A leucine on a helix of a bacterial polyketide cyclase offers a hydrophobic foothold among acidic and polar neighbours. This enzyme is the target of a 74-residue helical minibinder. All structures and binding effects described here are calculated, and none is measured.

Target sequence: MKTDSLSAKAKTRIKRPPSEVFAAFADADLMSKFWFTRRDKGLKEGETVKWYVGSDDGAFAFDVLVKELRKPERIVIEWMGQDGNPARVVWTFEESEQGDTILTVEESGYAGSNDAIVERALDSTGGFNQVVVAAKALVEHGVEVNVVADHVP

Starting binder: SSNFSILELFLLFFGLRMAARYAVENGFDADEFREALREILRPAFGDDEELIDYMVDVLMRRFERERRRYEAAQ

The leucine is target Leu122, initially covered by binder Leu16, Phe45 and Leu59. Binder helix 4 runs past target Leu6, Val118 and Asp115, with its Tyr54 hydrogen bonding to that aspartate and its Arg61 forming a salt bridge to it. The backbone of binder helix 1 hydrogen bonds to target Gly126, Asn129 and Gln130. All replacements are in the binder, and each variant is compared with the working design, the best so far.

Gly15Asn + Arg17Trp + Leu59Asn comes out behind in the prediction. Trp17 settles against target Pro153 and the loop residue Asn15 finds no steady partner, while Asn59 puts a polar amide against target Leu122. Helix 1 also loses its hydrogen bonds to target Asn129 and Gln130, which may outweigh a new salt bridge from binder Arg62 to target Asp123.

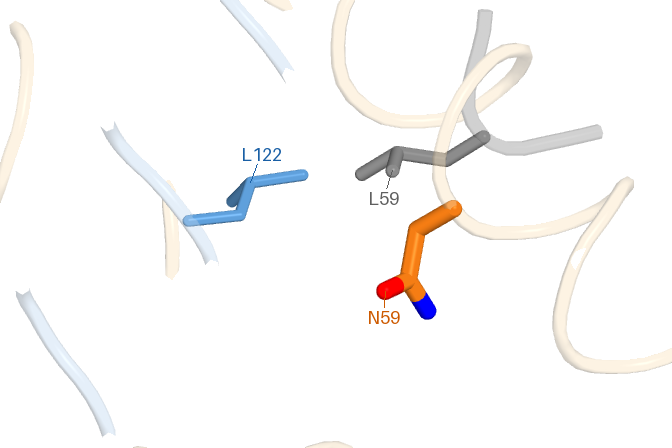
Leu59Asn beside target Leu122, with the old side chain in gray, the new one in orange and target residues in blue. The close-ups each come from a single predicted structure, whose polar contacts are dashed; a bond that most other predictions lack is treated as absent in the text.

Arg62Lys, on helix 4, is a poorer predicted binder. The lysine lies against target Glu119, which the arginine only grazes, but binder Leu12 loses its backbone hydrogen bond to target Asn129 and binder Tyr54 leaves target Thr3. These distant losses may account for the result.

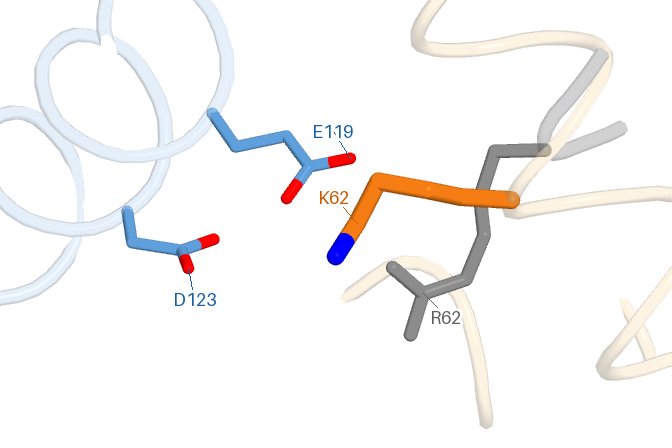
Arg62Lys with target Glu119 and Asp123.

With Leu12Phe + Phe13Arg + Glu50Asp, the modelled interaction gets much weaker, and no reliable binding mode emerges. Positions 12 and 13 normally hold helix 1 against target Asn129, so added bulk at one and charge at the other could unseat it. Glu50 only brushes target Met1.

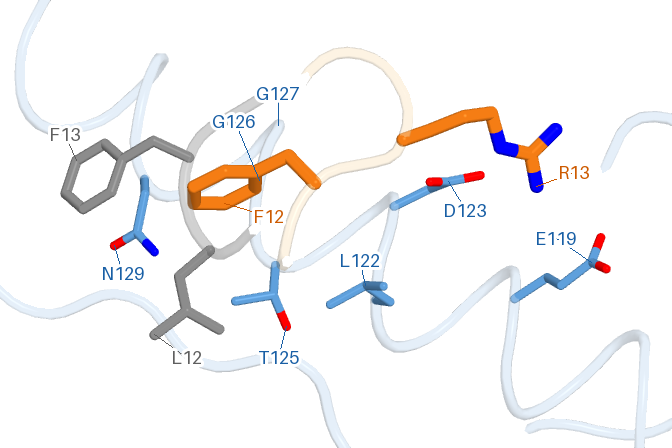
Phe13Arg and Leu12Phe, overlaid on the earlier pose, near target Thr125, Gly126 and Asn129.

Leu12Phe + Phe14Val + Leu51Asn scores far below the working design, and its placement is uncertain. Valine removes the ring that rests on target Gln130, and asparagine makes the helix 4 contact with target Thr3 and Leu6 polar. Phe12 recurs, but is not tested alone.

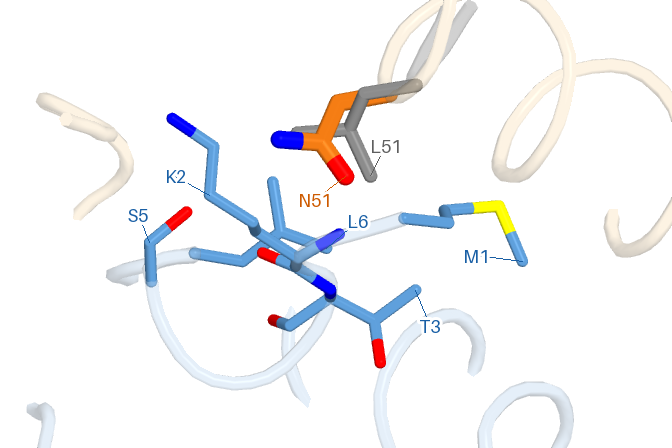
Leu51Asn, overlaid on the earlier pose, near target Thr3 and Leu6.

The prediction puts Phe13Ile + Phe45Pro + Tyr54Gln far behind, without a dependable pose. Three aromatic contacts go at once: Phe13 with target Asn129, Phe45 with target Leu6, Ala121 and Leu122, and Tyr54 with the patch around target Asp115. Proline may also distort helix 3.

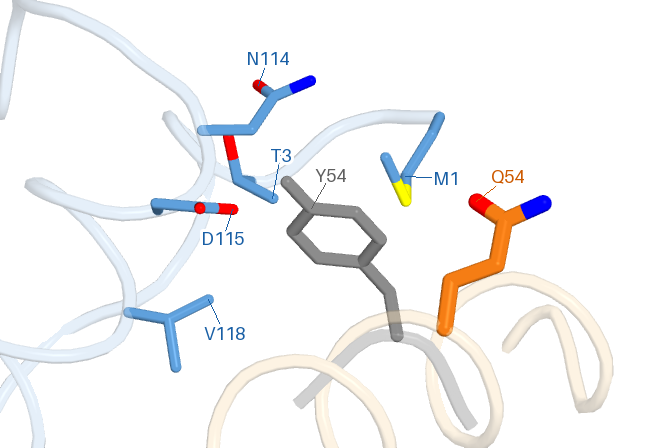
Tyr54Gln, overlaid on the earlier pose, near target Met1, Asp115 and Val118.

Leu11Phe + Leu12Ala + Arg17Tyr is a much poorer predicted binder and cannot be docked with confidence. Leu11 and Arg17 only skim target Leu122 and Pro153, respectively. Although Leu12 bonds through its backbone, shrinking it beside a bulkier neighbour might change how helix 1 sits.

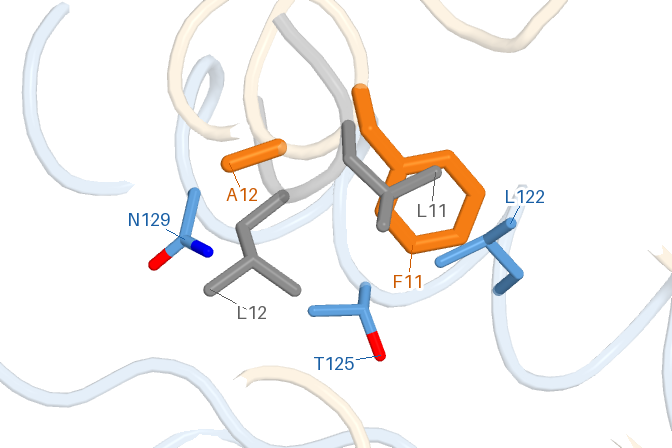
Leu12Ala and Leu11Phe, overlaid on the earlier pose, near target Leu122, Thr125 and Asn129.

For Leu12Arg + Phe13Ile + Tyr54Met, predicted binding is much weaker and the pose is unresolved. Both helix 1 residues at target Asn129 change, and methionine lacks the ring and hydroxyl that Tyr54 presents to target Val118 and Asp115. Separate parts of the interface thus plausibly suffer together.

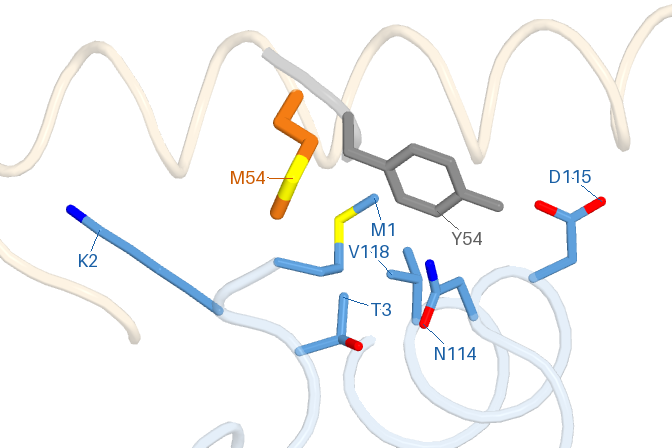
Tyr54Met with target Met1, Thr3, Asp115 and Val118.

Leu16Pro comes out ahead in the prediction and becomes the working design. Proline keeps the contact with target Leu122 and adds target Asp123, while binder Val58 reaches target Glu119 and binder Arg62 forms a salt bridge with it. Proline suits the start of a helix, and here it may fix helix 2 in a favorable position.

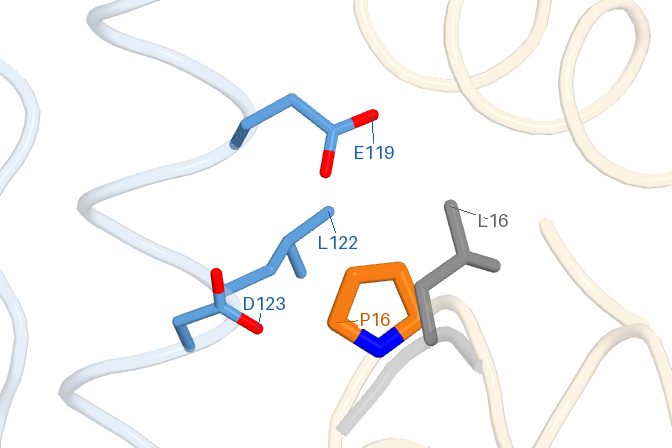
Leu16Pro with target Glu119, Leu122 and Asp123.

Phe13Ser + Leu51Met + Val58Tyr scores far below this new working design. Ser13 retains the backbone hydrogen bond to target Gln130 but no longer covers Asn129, and Met51 loses target Thr3. Tyr58 extends to target Leu122, yet the salt bridge to target Glu119 disappears, suggesting that extra bulk here does not repay the losses.

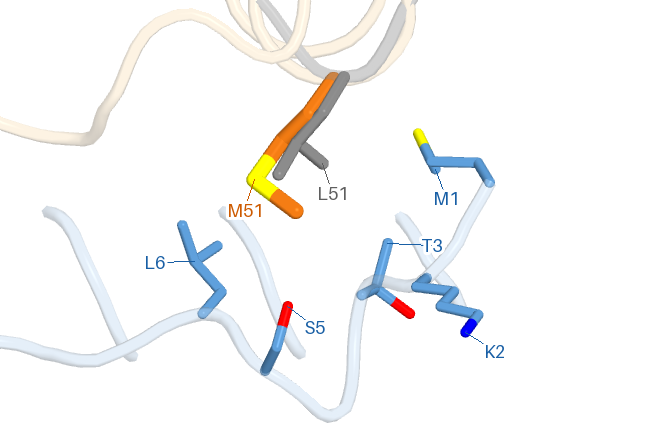
Leu51Met with target Met1, Thr3 and Leu6.

The modelled interaction weakens sharply with Leu11Met + Leu51Ile + Met55Glu, leaving no trustworthy pose. The two leucine replacements keep hydrophobic groups where the binder meets target Leu122 and Leu6. Glu55 is the likelier problem, since it would bury a charge among target Leu6, Val118 and Leu122.

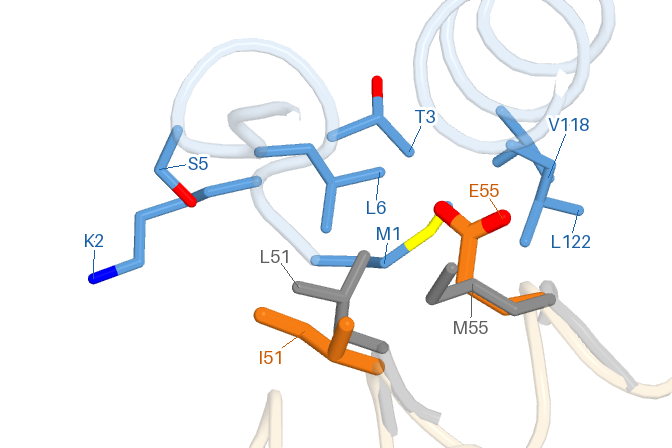
Leu51Ile and Met55Glu, overlaid on the earlier pose, near target Leu6, Val118 and Leu122.

Leu12Arg + Glu50Pro + Leu59Met comes out behind in the prediction. Arg12 lies against target Asn129, but the backbone hydrogen bond to it is gone, a possible cause. Met59 still covers target Leu122, and Pro50, like the glutamate, scarcely reaches target Met1.

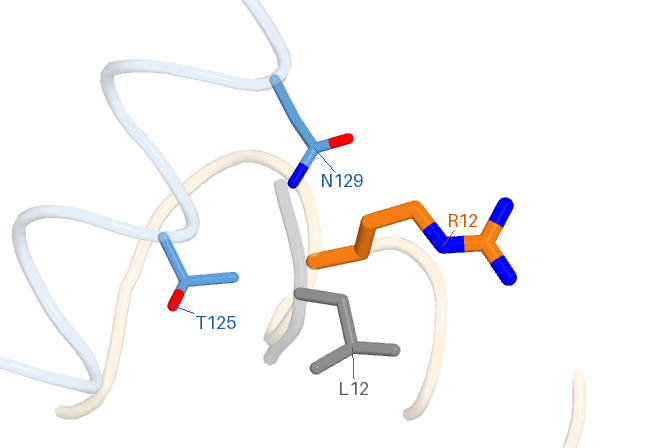
Leu12Arg with target Thr125 and Asn129.

Phe14Thr + Asp48Gln + Met55Ile is a far poorer predicted binder, with no settled position on the target. Phe14 is by now a marginal contact and the loop residue Asp48 has no steady one. Branched isoleucine may fit less well than flexible methionine among target Leu6, Val118 and Leu122.

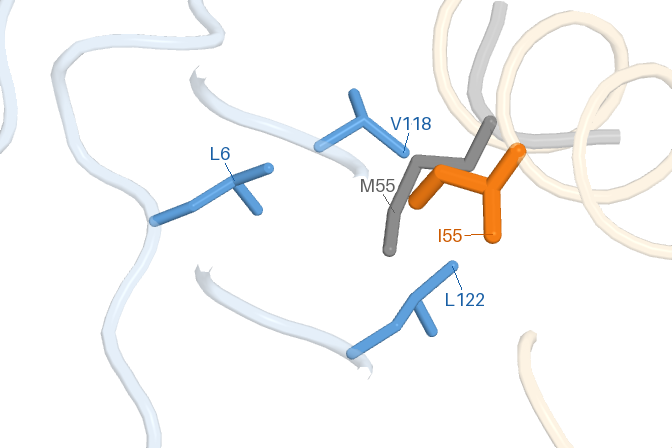
Met55Ile with target Leu6, Val118 and Leu122.

Arg21Glu + Arg62Lys + Tyr70Arg scores above the working design and replaces it. Lys62 preserves the salt bridge to target Glu119, positions 21 and 70 make no steady target contact before or after, and binder Val58 loses target Asp115 and Glu119. The contacts do not explain the gain. Since Lys62 alone was unfavorable before Pro16 arrived, its effect may depend on context.

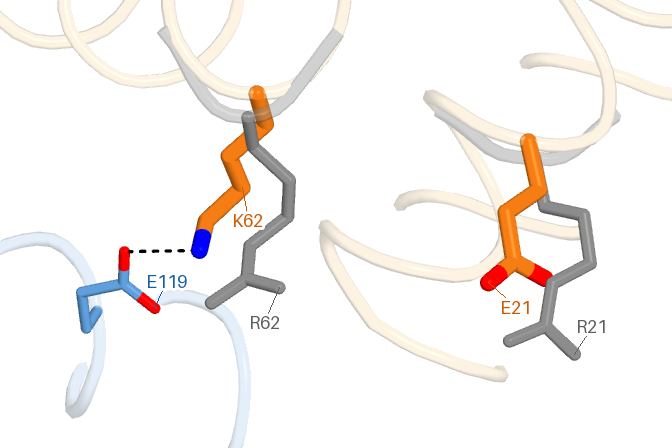
Arg62Lys and Arg21Glu, with target Glu119.

With Leu12His + Phe14Tyr + Met55Tyr, predicted binding falls far behind and the pose is unreliable. His12 alters the residue bonded to target Asn129, and Tyr14 adds a hydroxyl near target Gln130. A rigid ring at position 55 may crowd target Leu6, Val118 and Leu122.

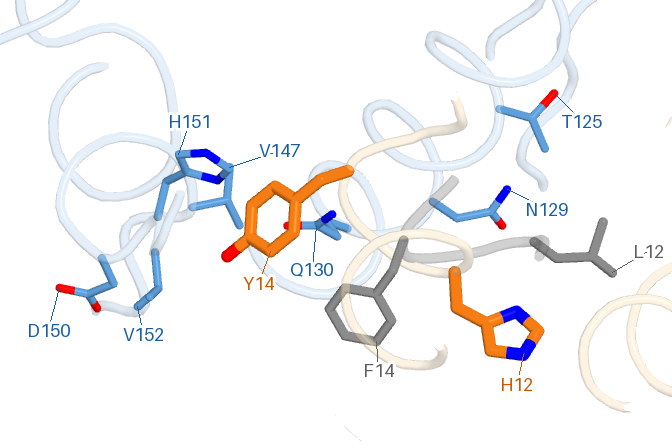
Phe14Tyr and Leu12His with target Thr125, Asn129 and Gln130.

Leu12Asn + Pro16Arg + Tyr54Leu scores far below the working design, again without a credible pose. Besides shortening the reach of position 12 near target Asn129, it trades the proline on target Leu122 for a long, charged chain. Leucine also cannot reproduce the hydrogen bond from Tyr54 to target Asp115.

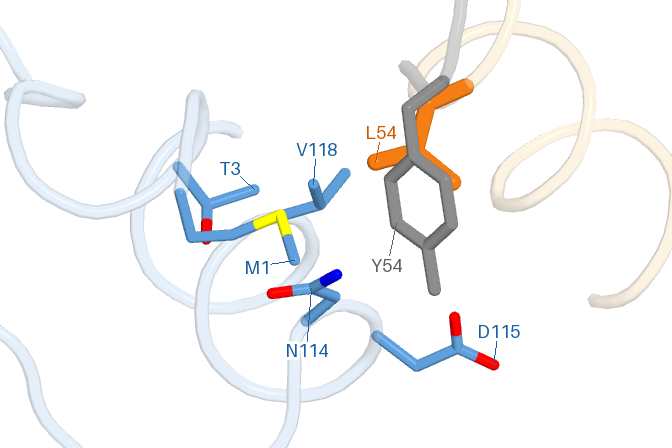
Tyr54Leu with target Thr3, Asp115 and Val118.

Glu8Arg + Leu12Lys + Phe14Gln is a better predicted binder, and all three replacements are kept. Lys12 retains the backbone hydrogen bond to target Asn129 and also packs against it, a combination Arg12 did not achieve. Gln14 lightly touches target Asp123, Gly126 and Gln130, while Arg8 makes no steady contact. Polar side chains may suit this edge, though their individual contributions are unknown.

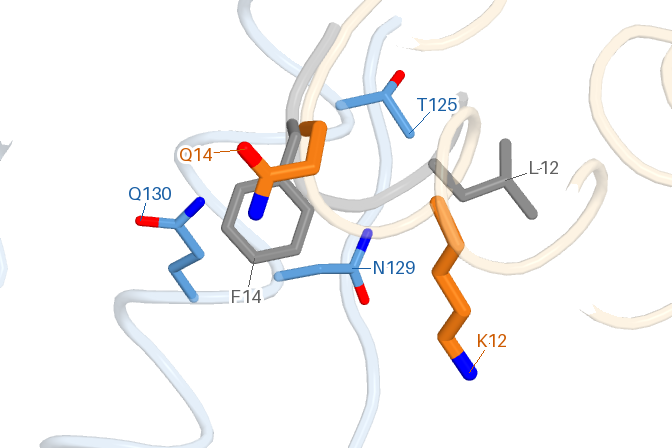
Leu12Lys and Phe14Gln with target Thr125, Asn129 and Gln130.

Arg17Trp, on helix 2, makes the modelled interaction weaker. The faint contact with target Pro153 gives way to no steady contact, and binder Lys12 loses its backbone hydrogen bond to target Asn129. The large ring may shift the neighbouring helix 1.

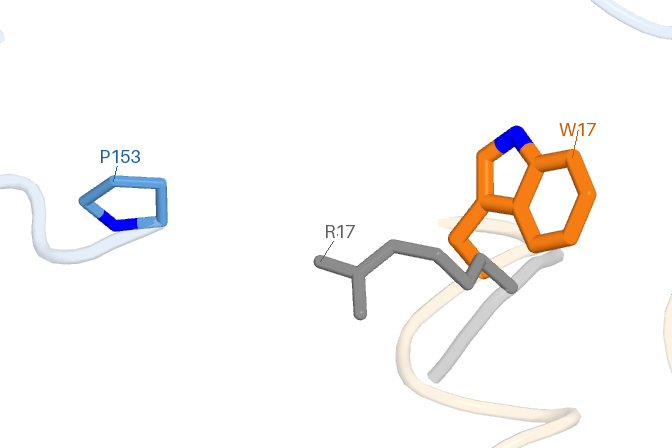
Arg17Trp with target Pro153.

The best design carries Glu8Arg + Leu12Lys + Phe14Gln + Leu16Pro + Arg21Glu + Arg62Lys + Tyr70Arg. It comes out far ahead of the start in the prediction, with a confidently modelled interface.

Final binder: SSNFSILRLFLKFQGPRMAAEYAVENGFDADEFREALREILRPAFGDDEELIDYMVDVLMRKFERERRRREAAQ

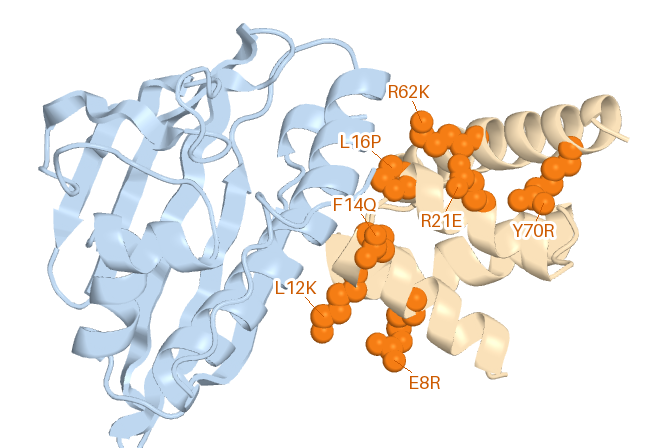
The final complex, with the target in pale blue, the binder in pale orange and side chains that differ from the start as orange spheres.

The predictions favor a hydrophobic cover over target Leu6, Val118 and Leu122, supplied by binder Phe45, Leu51, Met55, Val58 and Leu59, with Pro16 at the start of helix 2. Target Asp115 is met by the hydrogen-bonding ring of binder Tyr54 and the positive charge of Arg61, and target Glu119 by a basic residue at 62. At target Asn129 and Gln130, the favored arrangement keeps the backbone hydrogen bonds of binder positions 12 and 13, with lysine and phenylalanine side chains lying against the asparagine.

The predictions disfavor tryptophan at binder position 17 and changes that cost the backbone bond to target Asn129. They also argue against polar groups within the hydrophobic cover and against replacing binder Phe13, Tyr54 or Met55, although that evidence comes only from variants with several replacements.